Designing a minibinder against a nuclear transport factor 2 family protein

The target is a nuclear transport factor 2 family protein from Flavobacteriales.

Target sequence: MANNTLELFYTHLKNLDAEALIELYHPDALFEDPAFGRLKGERIKNMWRMLLDPTNNSQLSISYSNVICDGITGTASWEANYIFTVTGRKICNKITSTFELKDGLIIKHDDKFELYKWAKQALGLTGYLVGWTKFFQQNLQGKTHYKLDKFEEKLNG

Starting binder: MIRLNPEERRVLREILRELRRIHREFRDEISEEEFEILLRFVTRFFLAQVRRFRRRGGRHLSGEEIRELRRFYRRAFERLEREYFDDDN

Predicted structure:
Amino acid sequence: MANNTLELFYTHLKNLDAEALIELYHPDALFEDPAFGRLKGERIKNMWRMLLDPTNNSQLSISYSNVICDGITGTASWEANYIFTVTGRKICNKITSTFELKDGLIIKHDDKFELYKWAKQALGLTGYLVGWTKFFQQNLQGKTHYKLDKFEEKLNG
Amino acid sequence: MIRLNPEERRVLREILRELRRIHREFRDEISEEEFEILLRFVTRFFLAQVRRFRRRGGRHLSGEEIRELRRFYRRAFERLEREYFDDDN
């Protein structure tokens, strides 16, 4: 059988098709990255809905490579290019993903990227000043969760 | 709105004074607009740090927390100068 879940994932991600992408997650999935910290289940799906929503992204372009999956675990490399609307600065964020699958669905998804490099791109001088710090990461995670909470309120309203 | 006591305000003034020194030294590399954004961000960031410390039980930072903030910004300014400005003038 072709182990194509991850190929489909990045195809949908590149096409910015959140509704197709989120169907690839197991209901009990766990996600982690530096900006959002840990997310579970439905919040993962809402994160992707928010990030891929045309009204919430600016010139978002996705590329990916080295998608490898043996049906149980997988890895990939990918890159997001966009405008960070808060500052108008261009971001090129390079991510390494690792996955675990259960019944052909993503049950664990870890994204790794250099948060300090992201902060320098996104914030310039302020990124250089504080972006290397644990406090910055924690503050960012608070802001991303707040934004996600507000997005979810609109979905349920 | 968070209210700072005199010592907490002094730390903030020290931070902003150092930012102004850096701006003067590297004036050709930092526009006035960029500097104003930096000042606002650092001020808000400092206030967030103060709020976080105060959640542990005080209206004011302790002397050790003040020293911790001073060390934090000293390291931050050293890193900024080394990584942003020190790359081979």

Every structure and binding outcome here is computed rather than measured.

1. If the binder took E to D at position 34, Q to D at position 49 and Y to L at position 84, would binding suffer? Yes, it is predicted to. In the starting binder, Q49 on helix 2 rests against target F135, Y84 on helix 3 lies against target L125 and Y128, and E34 only grazes target R89. The mutant cannot be placed reliably on the target, and no single change can be blamed.

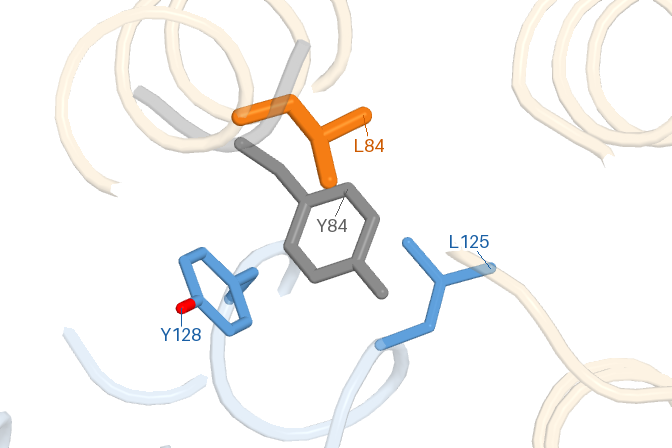
Y to L at binder position 84, with the old side chain in gray, the new one in orange, and target L125 and Y128 in blue. Throughout, dashed lines are the polar contacts of just the one model drawn; the description keeps to bonds found in a majority of the models.

2. Is V to W at position 42 favourable or unfavourable for binding? Unfavourable, by prediction. Binder V42, on helix 2, just brushes target L129, and with tryptophan there the model finds no convincing fit. The large double ring probably needs more room than this spot offers.

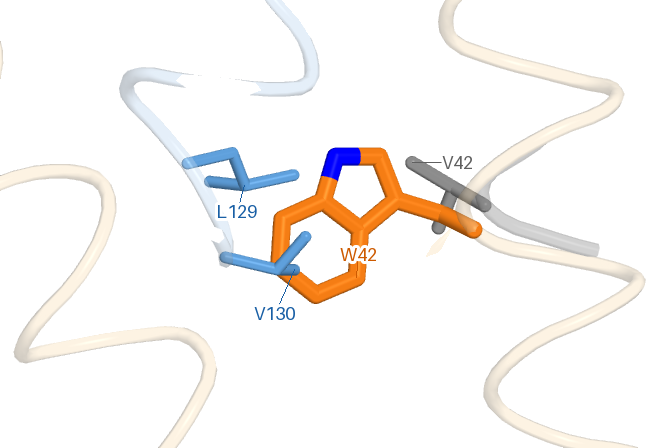
V to W at position 42, laid onto the earlier design's pose, with target L129 and V130.

3. Would a mutant with L to H at position 38, A to L at position 76 and F to W at position 85 beat the running best? Probably not; its predicted binding falls short. Beforehand, binder L38 meets target L125 and T126, binder A76 meets target L129, and binder F85 skims target L125. A polar ring or added bulk could disturb this largely hydrophobic patch, but the mutant's placement is too uncertain to tell.

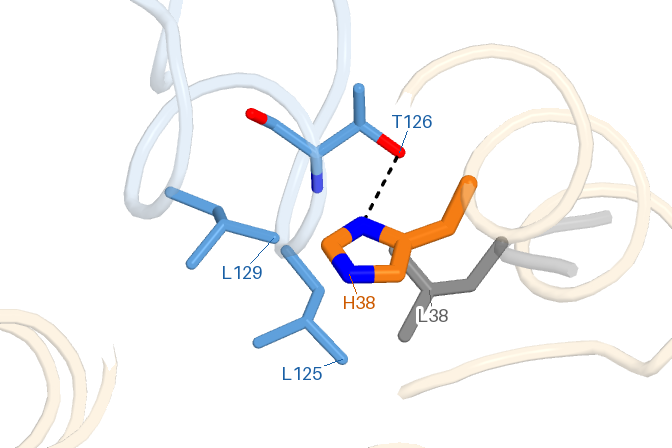
L to H at position 38, with target L125, T126 and L129.

4. Would binding suffer with L to A at position 19, E to N at position 34 and F to I at position 41? Yes, modelled binding weakens, and no dependable pose emerges. Of these binder residues, only F41 on helix 2 is well engaged, lying against target L123, T126 and V130. Isoleucine may cover that surface poorly, though shortening binder L19 on helix 1 could also loosen the fold.

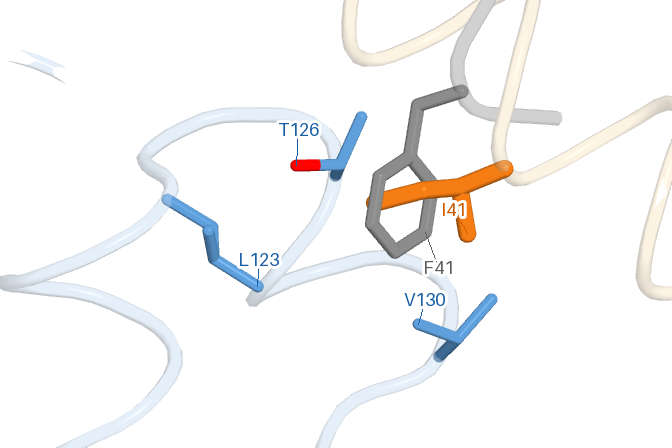
F to I at position 41, with target L123, T126 and V130.

5. Taken together, are R to M at position 52, R to W at position 75 and R to D at position 79 favourable or unfavourable? Strongly unfavourable for predicted binding, with no clear docking position. Binder R52 leans on target F135 and hydrogen-bonds to target Q138, while binder R75 and R79 lie against target W132. Arginine's long chain and flat, charged tip suit aromatic neighbours, so losing these pairings may explain the drop, though their separate shares are unknown.

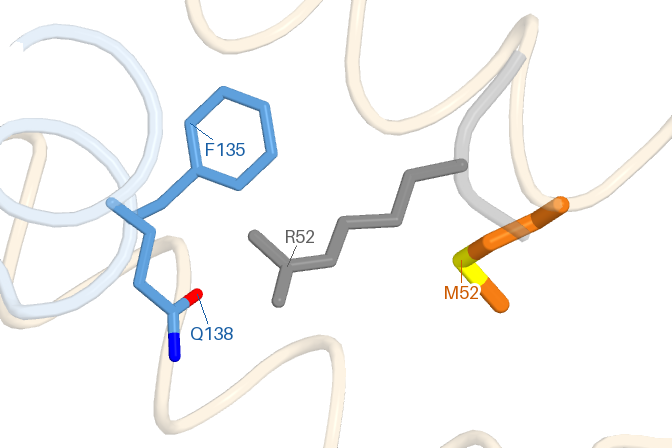
R to M at position 52, laid onto the earlier design's pose, with target F135 and Q138.

6. Assuming a mutant with L to A at position 38 were built, would it beat the running best, still the starting design? Most likely, yes, and by a large predicted margin. Binder A38 keeps its contact with target L125 but gives up target T126. A turn along helix 2, binder V42 now settles against target T126 and L129, while binder F41 trades target V130 for V86. The smaller side chain seems to let the helix seat more snugly. This mutant becomes the running best.

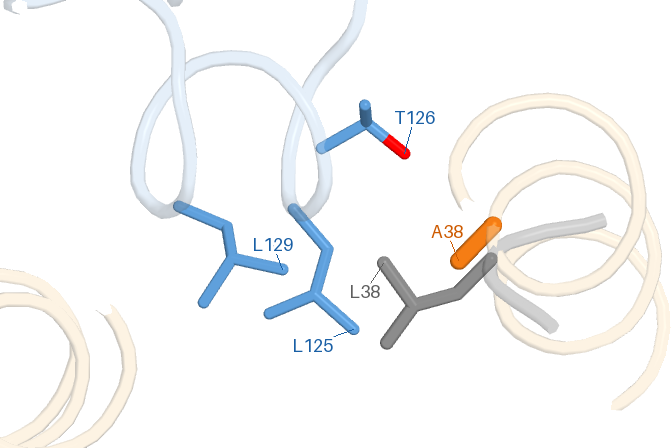
L to A at position 38, with target L125, T126 and L129.

7. If A to L at position 76 were made, would binding suffer? Yes, the prediction is a steep loss. On helix 3, binder L76 keeps alanine's contact with target L129 and adds target W132, and binder E34 gains a salt bridge to target R89. However, binder V42 loses target T126 and L129. The extra bulk may prop the neighbouring helix out of its close fit.

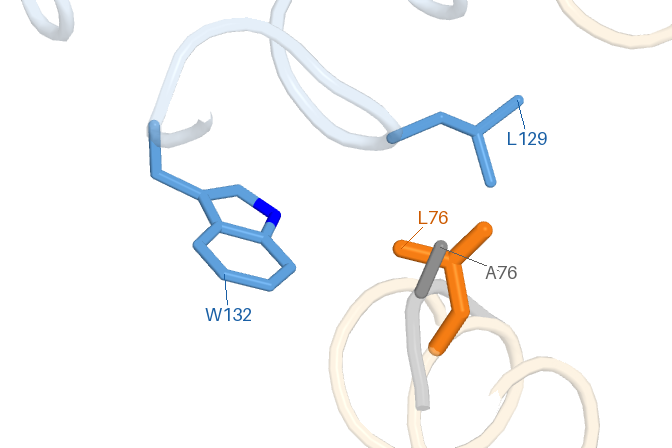
A to L at position 76, with target L129 and W132.

8. Is F to Y at position 41 favourable or unfavourable? It is computed to be unfavourable for binding. In the running best, F41 touches target V86, T87 and T126, whereas tyrosine touches target L123 and T126. Binder V42 also loses target L129, although the salt bridge to target R89 appears again. Making room for the hydroxyl plausibly shifts the ring and unsettles the packing nearby.

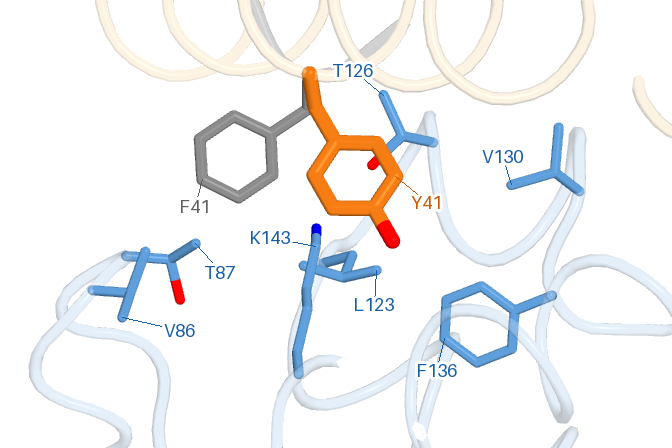
F to Y at position 41, with target residues including V86, T87, L123 and T126.

9. Would a mutant with F to L at position 77 outdo the running best? Probably not; it is expected to bind far more weakly. Binder F77, on helix 3, presses against target L129, and the mutant has no trustworthy placement. Leucine is hydrophobic too, so the ring's size or shape probably matters, either against the target or within the binder's own core.

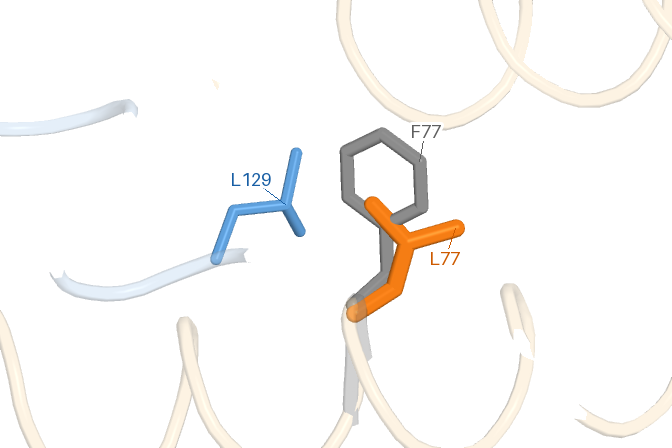
F to L at position 77, with target L129.

10. Would E to V at position 83 hurt binding? Yes, badly, according to the prediction. Binder E83, on helix 3, hydrogen-bonds to target Y116 and lies along both that ring and target Y128. With valine, the model cannot settle on a binding arrangement. The lost hydrogen bond is one possible cause; another is valine's branching near the backbone, which suits helices poorly.

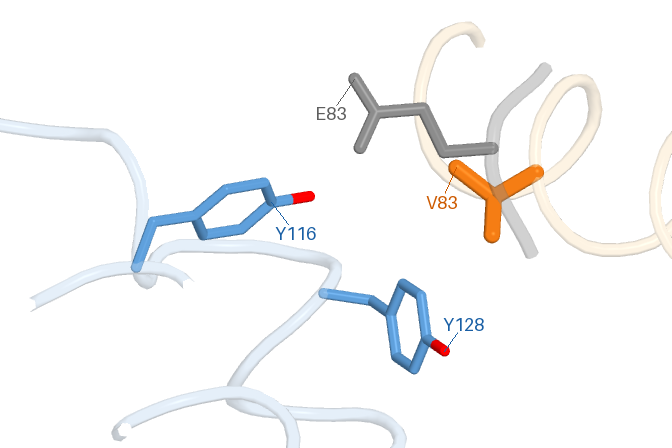
E to V at position 83, with target Y116 and Y128.

11. Is the combination of F to M at position 41, E to A at position 83 and D to H at position 88 favourable or unfavourable? Favourable: predicted binding improves. The binder's flexible M41 fits against target T87, L123 and T126. Binder A83 keeps target Y128 but lets go of target Y116, and binder H88 hardly reaches target Y128. Elsewhere, binder E34 forms a salt bridge with target R89, and binder D87 gains one with target K120, plus a hydrogen bond to target Y128. No change can take the credit alone, but the bond to target Y116 appears dispensable here, which points toward valine's shape as the earlier problem. All three changes join A38 in the running best.

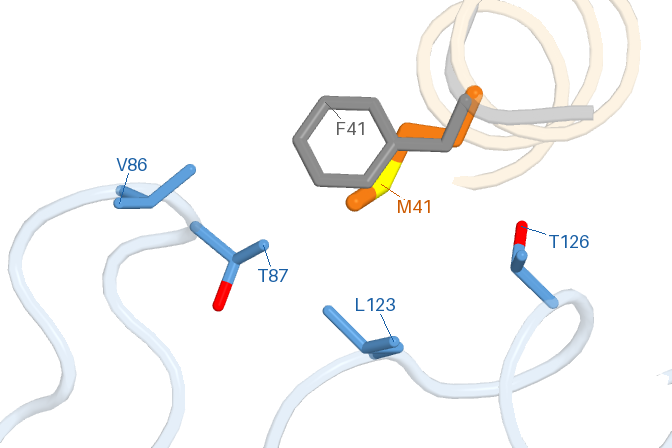
F to M at position 41, with target V86, T87, L123 and T126.

12. Built with M to Y at position 41, F to Y at position 45 and A to L at position 76, would a mutant beat the running best? Probably not; modelled binding falls far short. Binder Y41 leaves target T87 and L123 for V130, F135, F136 and N139, and hydrogen-bonds to target K143. Binder Y45 trades target F136 for T133, and binder L76 adds target W132. Meanwhile, binder V42 loses target T126, and binder Q49 and R52 come off target F135. The larger side chains seem to win contacts at their neighbours' expense.

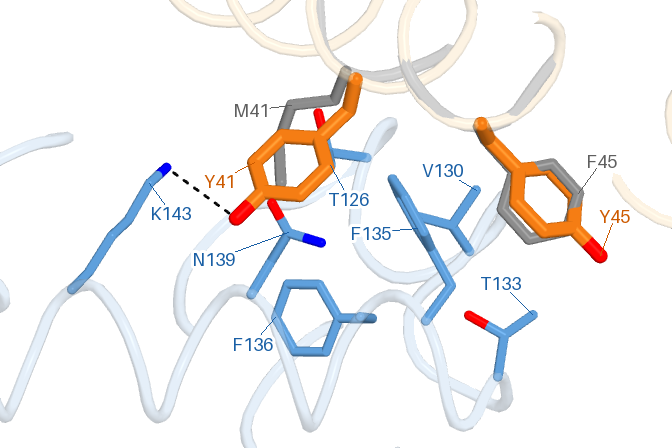
M to Y at position 41 and F to Y at position 45, with the old binder laid onto the new pose, beside target residues including V130, F135, F136 and K143.

13. If F to Y at position 45, L to G at position 80 and Y to F at position 84 were made, would binding suffer? Yes, it is expected to weaken. Binder L80 nestles among target L125, Y128 and L129, whereas glycine makes only glancing contact. Binder F84 keeps tyrosine's partners and binder Y45 adds target T126 and N139, but binder V42 loses target T126 and L129. Glycine may leave a hollow and soften helix 3, though its effect is not isolated.

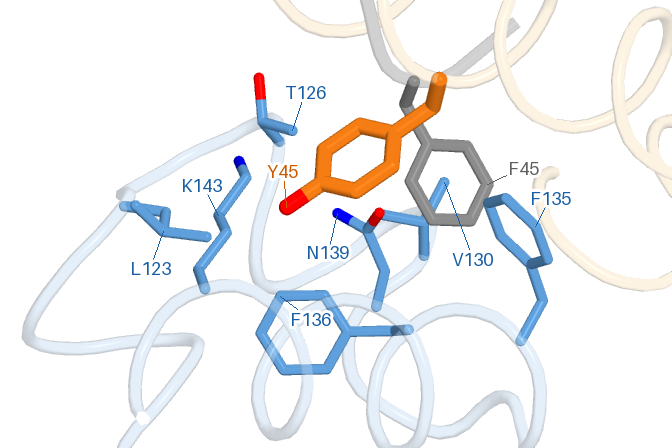
F to Y at position 45, with target residues including T126, V130, F135, F136 and N139.

14. Is F to S at position 72 favourable or unfavourable for binding? Very unfavourable, as modelled. Binder F72, on helix 3, covers target V130 and T133, while the small, polar serine touches target W132 instead. On helix 2, binder M41 loses target T87 and L123, and binder V42 loses target T126. The ring therefore seems to help position both helices.

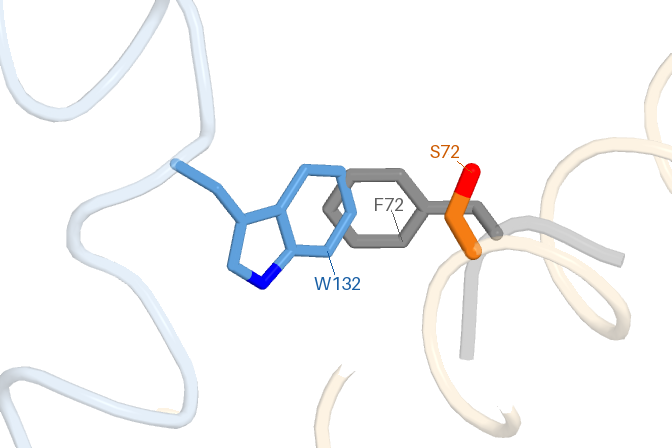
F to S at position 72, with the old binder laid onto the new pose, beside target W132.

15. Now that the running best carries M41, A83 and H88, would adding A to L at position 76 improve on it? Probably not; predicted binding is weaker. Leucine again reaches target W132 as well as L129, and binder L19 and E34 gain contacts. Yet binder M41 parts from target T87 and L123, and binder V42 from target T126. In both backgrounds, bulk here appears to disturb helix 2.

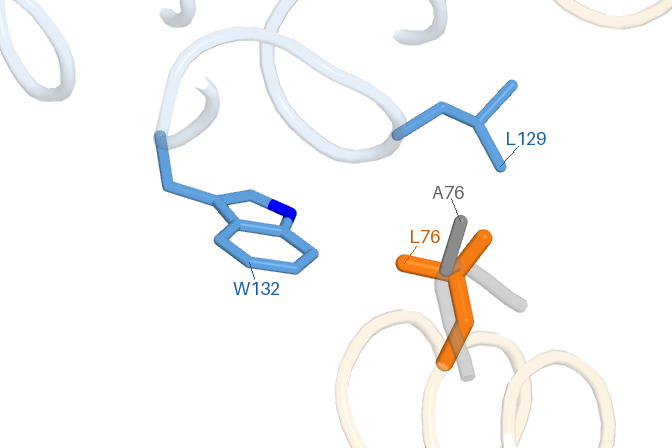
A to L at position 76, with target L129 and W132.

16. Would binding suffer from F to Y at position 45 alone? Yes, the computed loss is large. Binder F45, on helix 2, sits in a hydrophobic cluster of target V130, F135 and F136. Tyrosine exchanges target F136 for T133, and the binder shifts, again losing the M41 and V42 contacts just described. The hydroxyl is probably hard to accommodate in such oily surroundings.

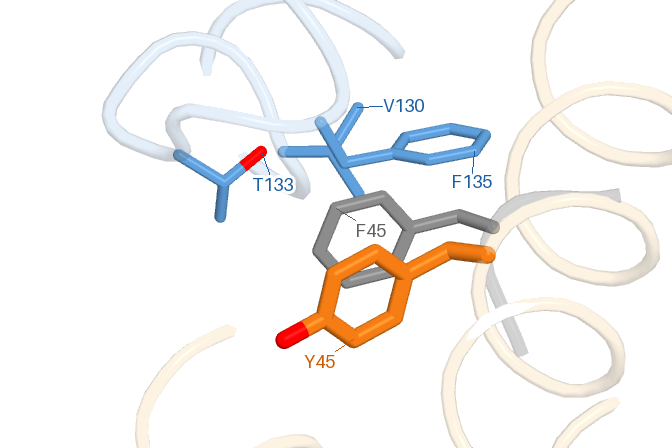
F to Y at position 45, with the old binder laid onto the new pose, beside target V130, T133 and F135.

17. Are I to L at position 37, R to A at position 44 and F to Y at position 45 jointly favourable or unfavourable? Sharply unfavourable for predicted binding. Binder L37 gains target L123 and T126, and binder A44 grazes target F135. Binder Y45, however, retains only F135 of the target's cluster, and binder M41 and V42 again lose contacts. This resembles the effect of tyrosine alone, and the other changes do not rescue it.

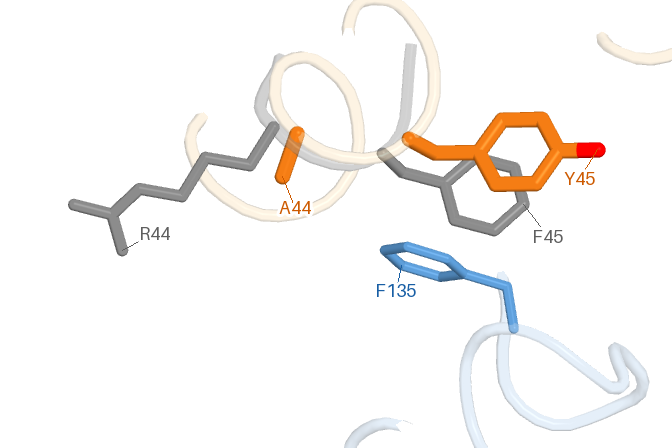
F to Y at position 45 and R to A at position 44, with the old binder laid onto the new pose, beside target F135.

18. Assuming a mutant with F to H at position 77 were built, would it beat the running best? Probably not; it is predicted to bind much more weakly, and its place on the target is unresolved. Histidine offers a smaller, more polar ring where binder F77 meets target L129. Together with the leucine result, this suggests that the position needs both aromatic bulk and hydrophobicity.

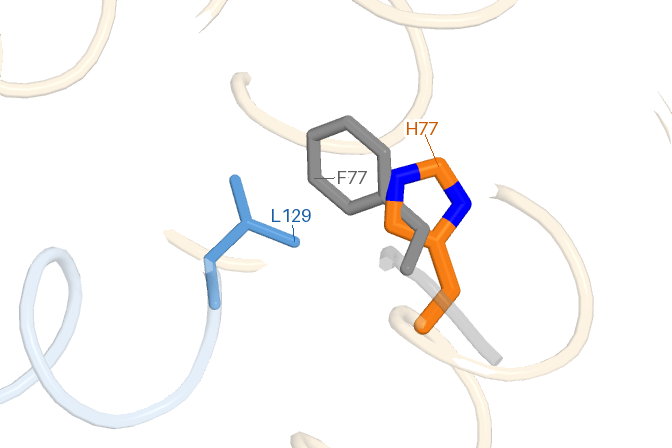
F to H at position 77, with target L129.

The best design overall is mutant 11, which carries L to A at position 38, F to M at position 41, E to A at position 83 and D to H at position 88. Its interface is modelled with confidence, and it is predicted to bind far better than the start.

Final binder: MIRLNPEERRVLREILRELRRIHREFRDEISEEEFEIALRMVTRFFLAQVRRFRRRGGRHLSGEEIRELRRFYRRAFERLERAYFDDHN

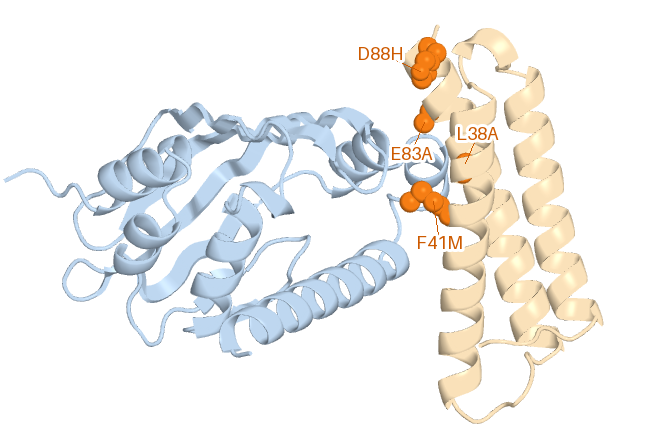
The whole final complex, with the target in pale blue, the binder in pale orange, and side chains that differ from the start as orange spheres.

The predictions favour a binder that lays two helices closely over the target's largely hydrophobic stretch from L123 to F136. On binder helix 2, they prefer a small A38, a compact V42 against target T126 and L129, and F45 in the cluster of target V130, F135 and F136. On helix 3, they prefer a small A76 and the hydrophobic rings of F72 and F77, with L80 and Y84 covering target L125 and Y128. Binder M41 and A83 also fit, though they are supported only as a group with H88.

Around this core, the favoured design keeps binder R52, R75 and R79 against target aromatic rings, and pairs binder E34 and D87 with target R89 and K120, respectively. The predictions argue against extra bulk at binder positions 42 and 76, tyrosine at 41 or 45, smaller or more polar residues at 72 and 77, and valine at 83. New contacts alone are a poor guide: mutants that gain them while binder V42 loses its hold on the target are consistently predicted to bind worse.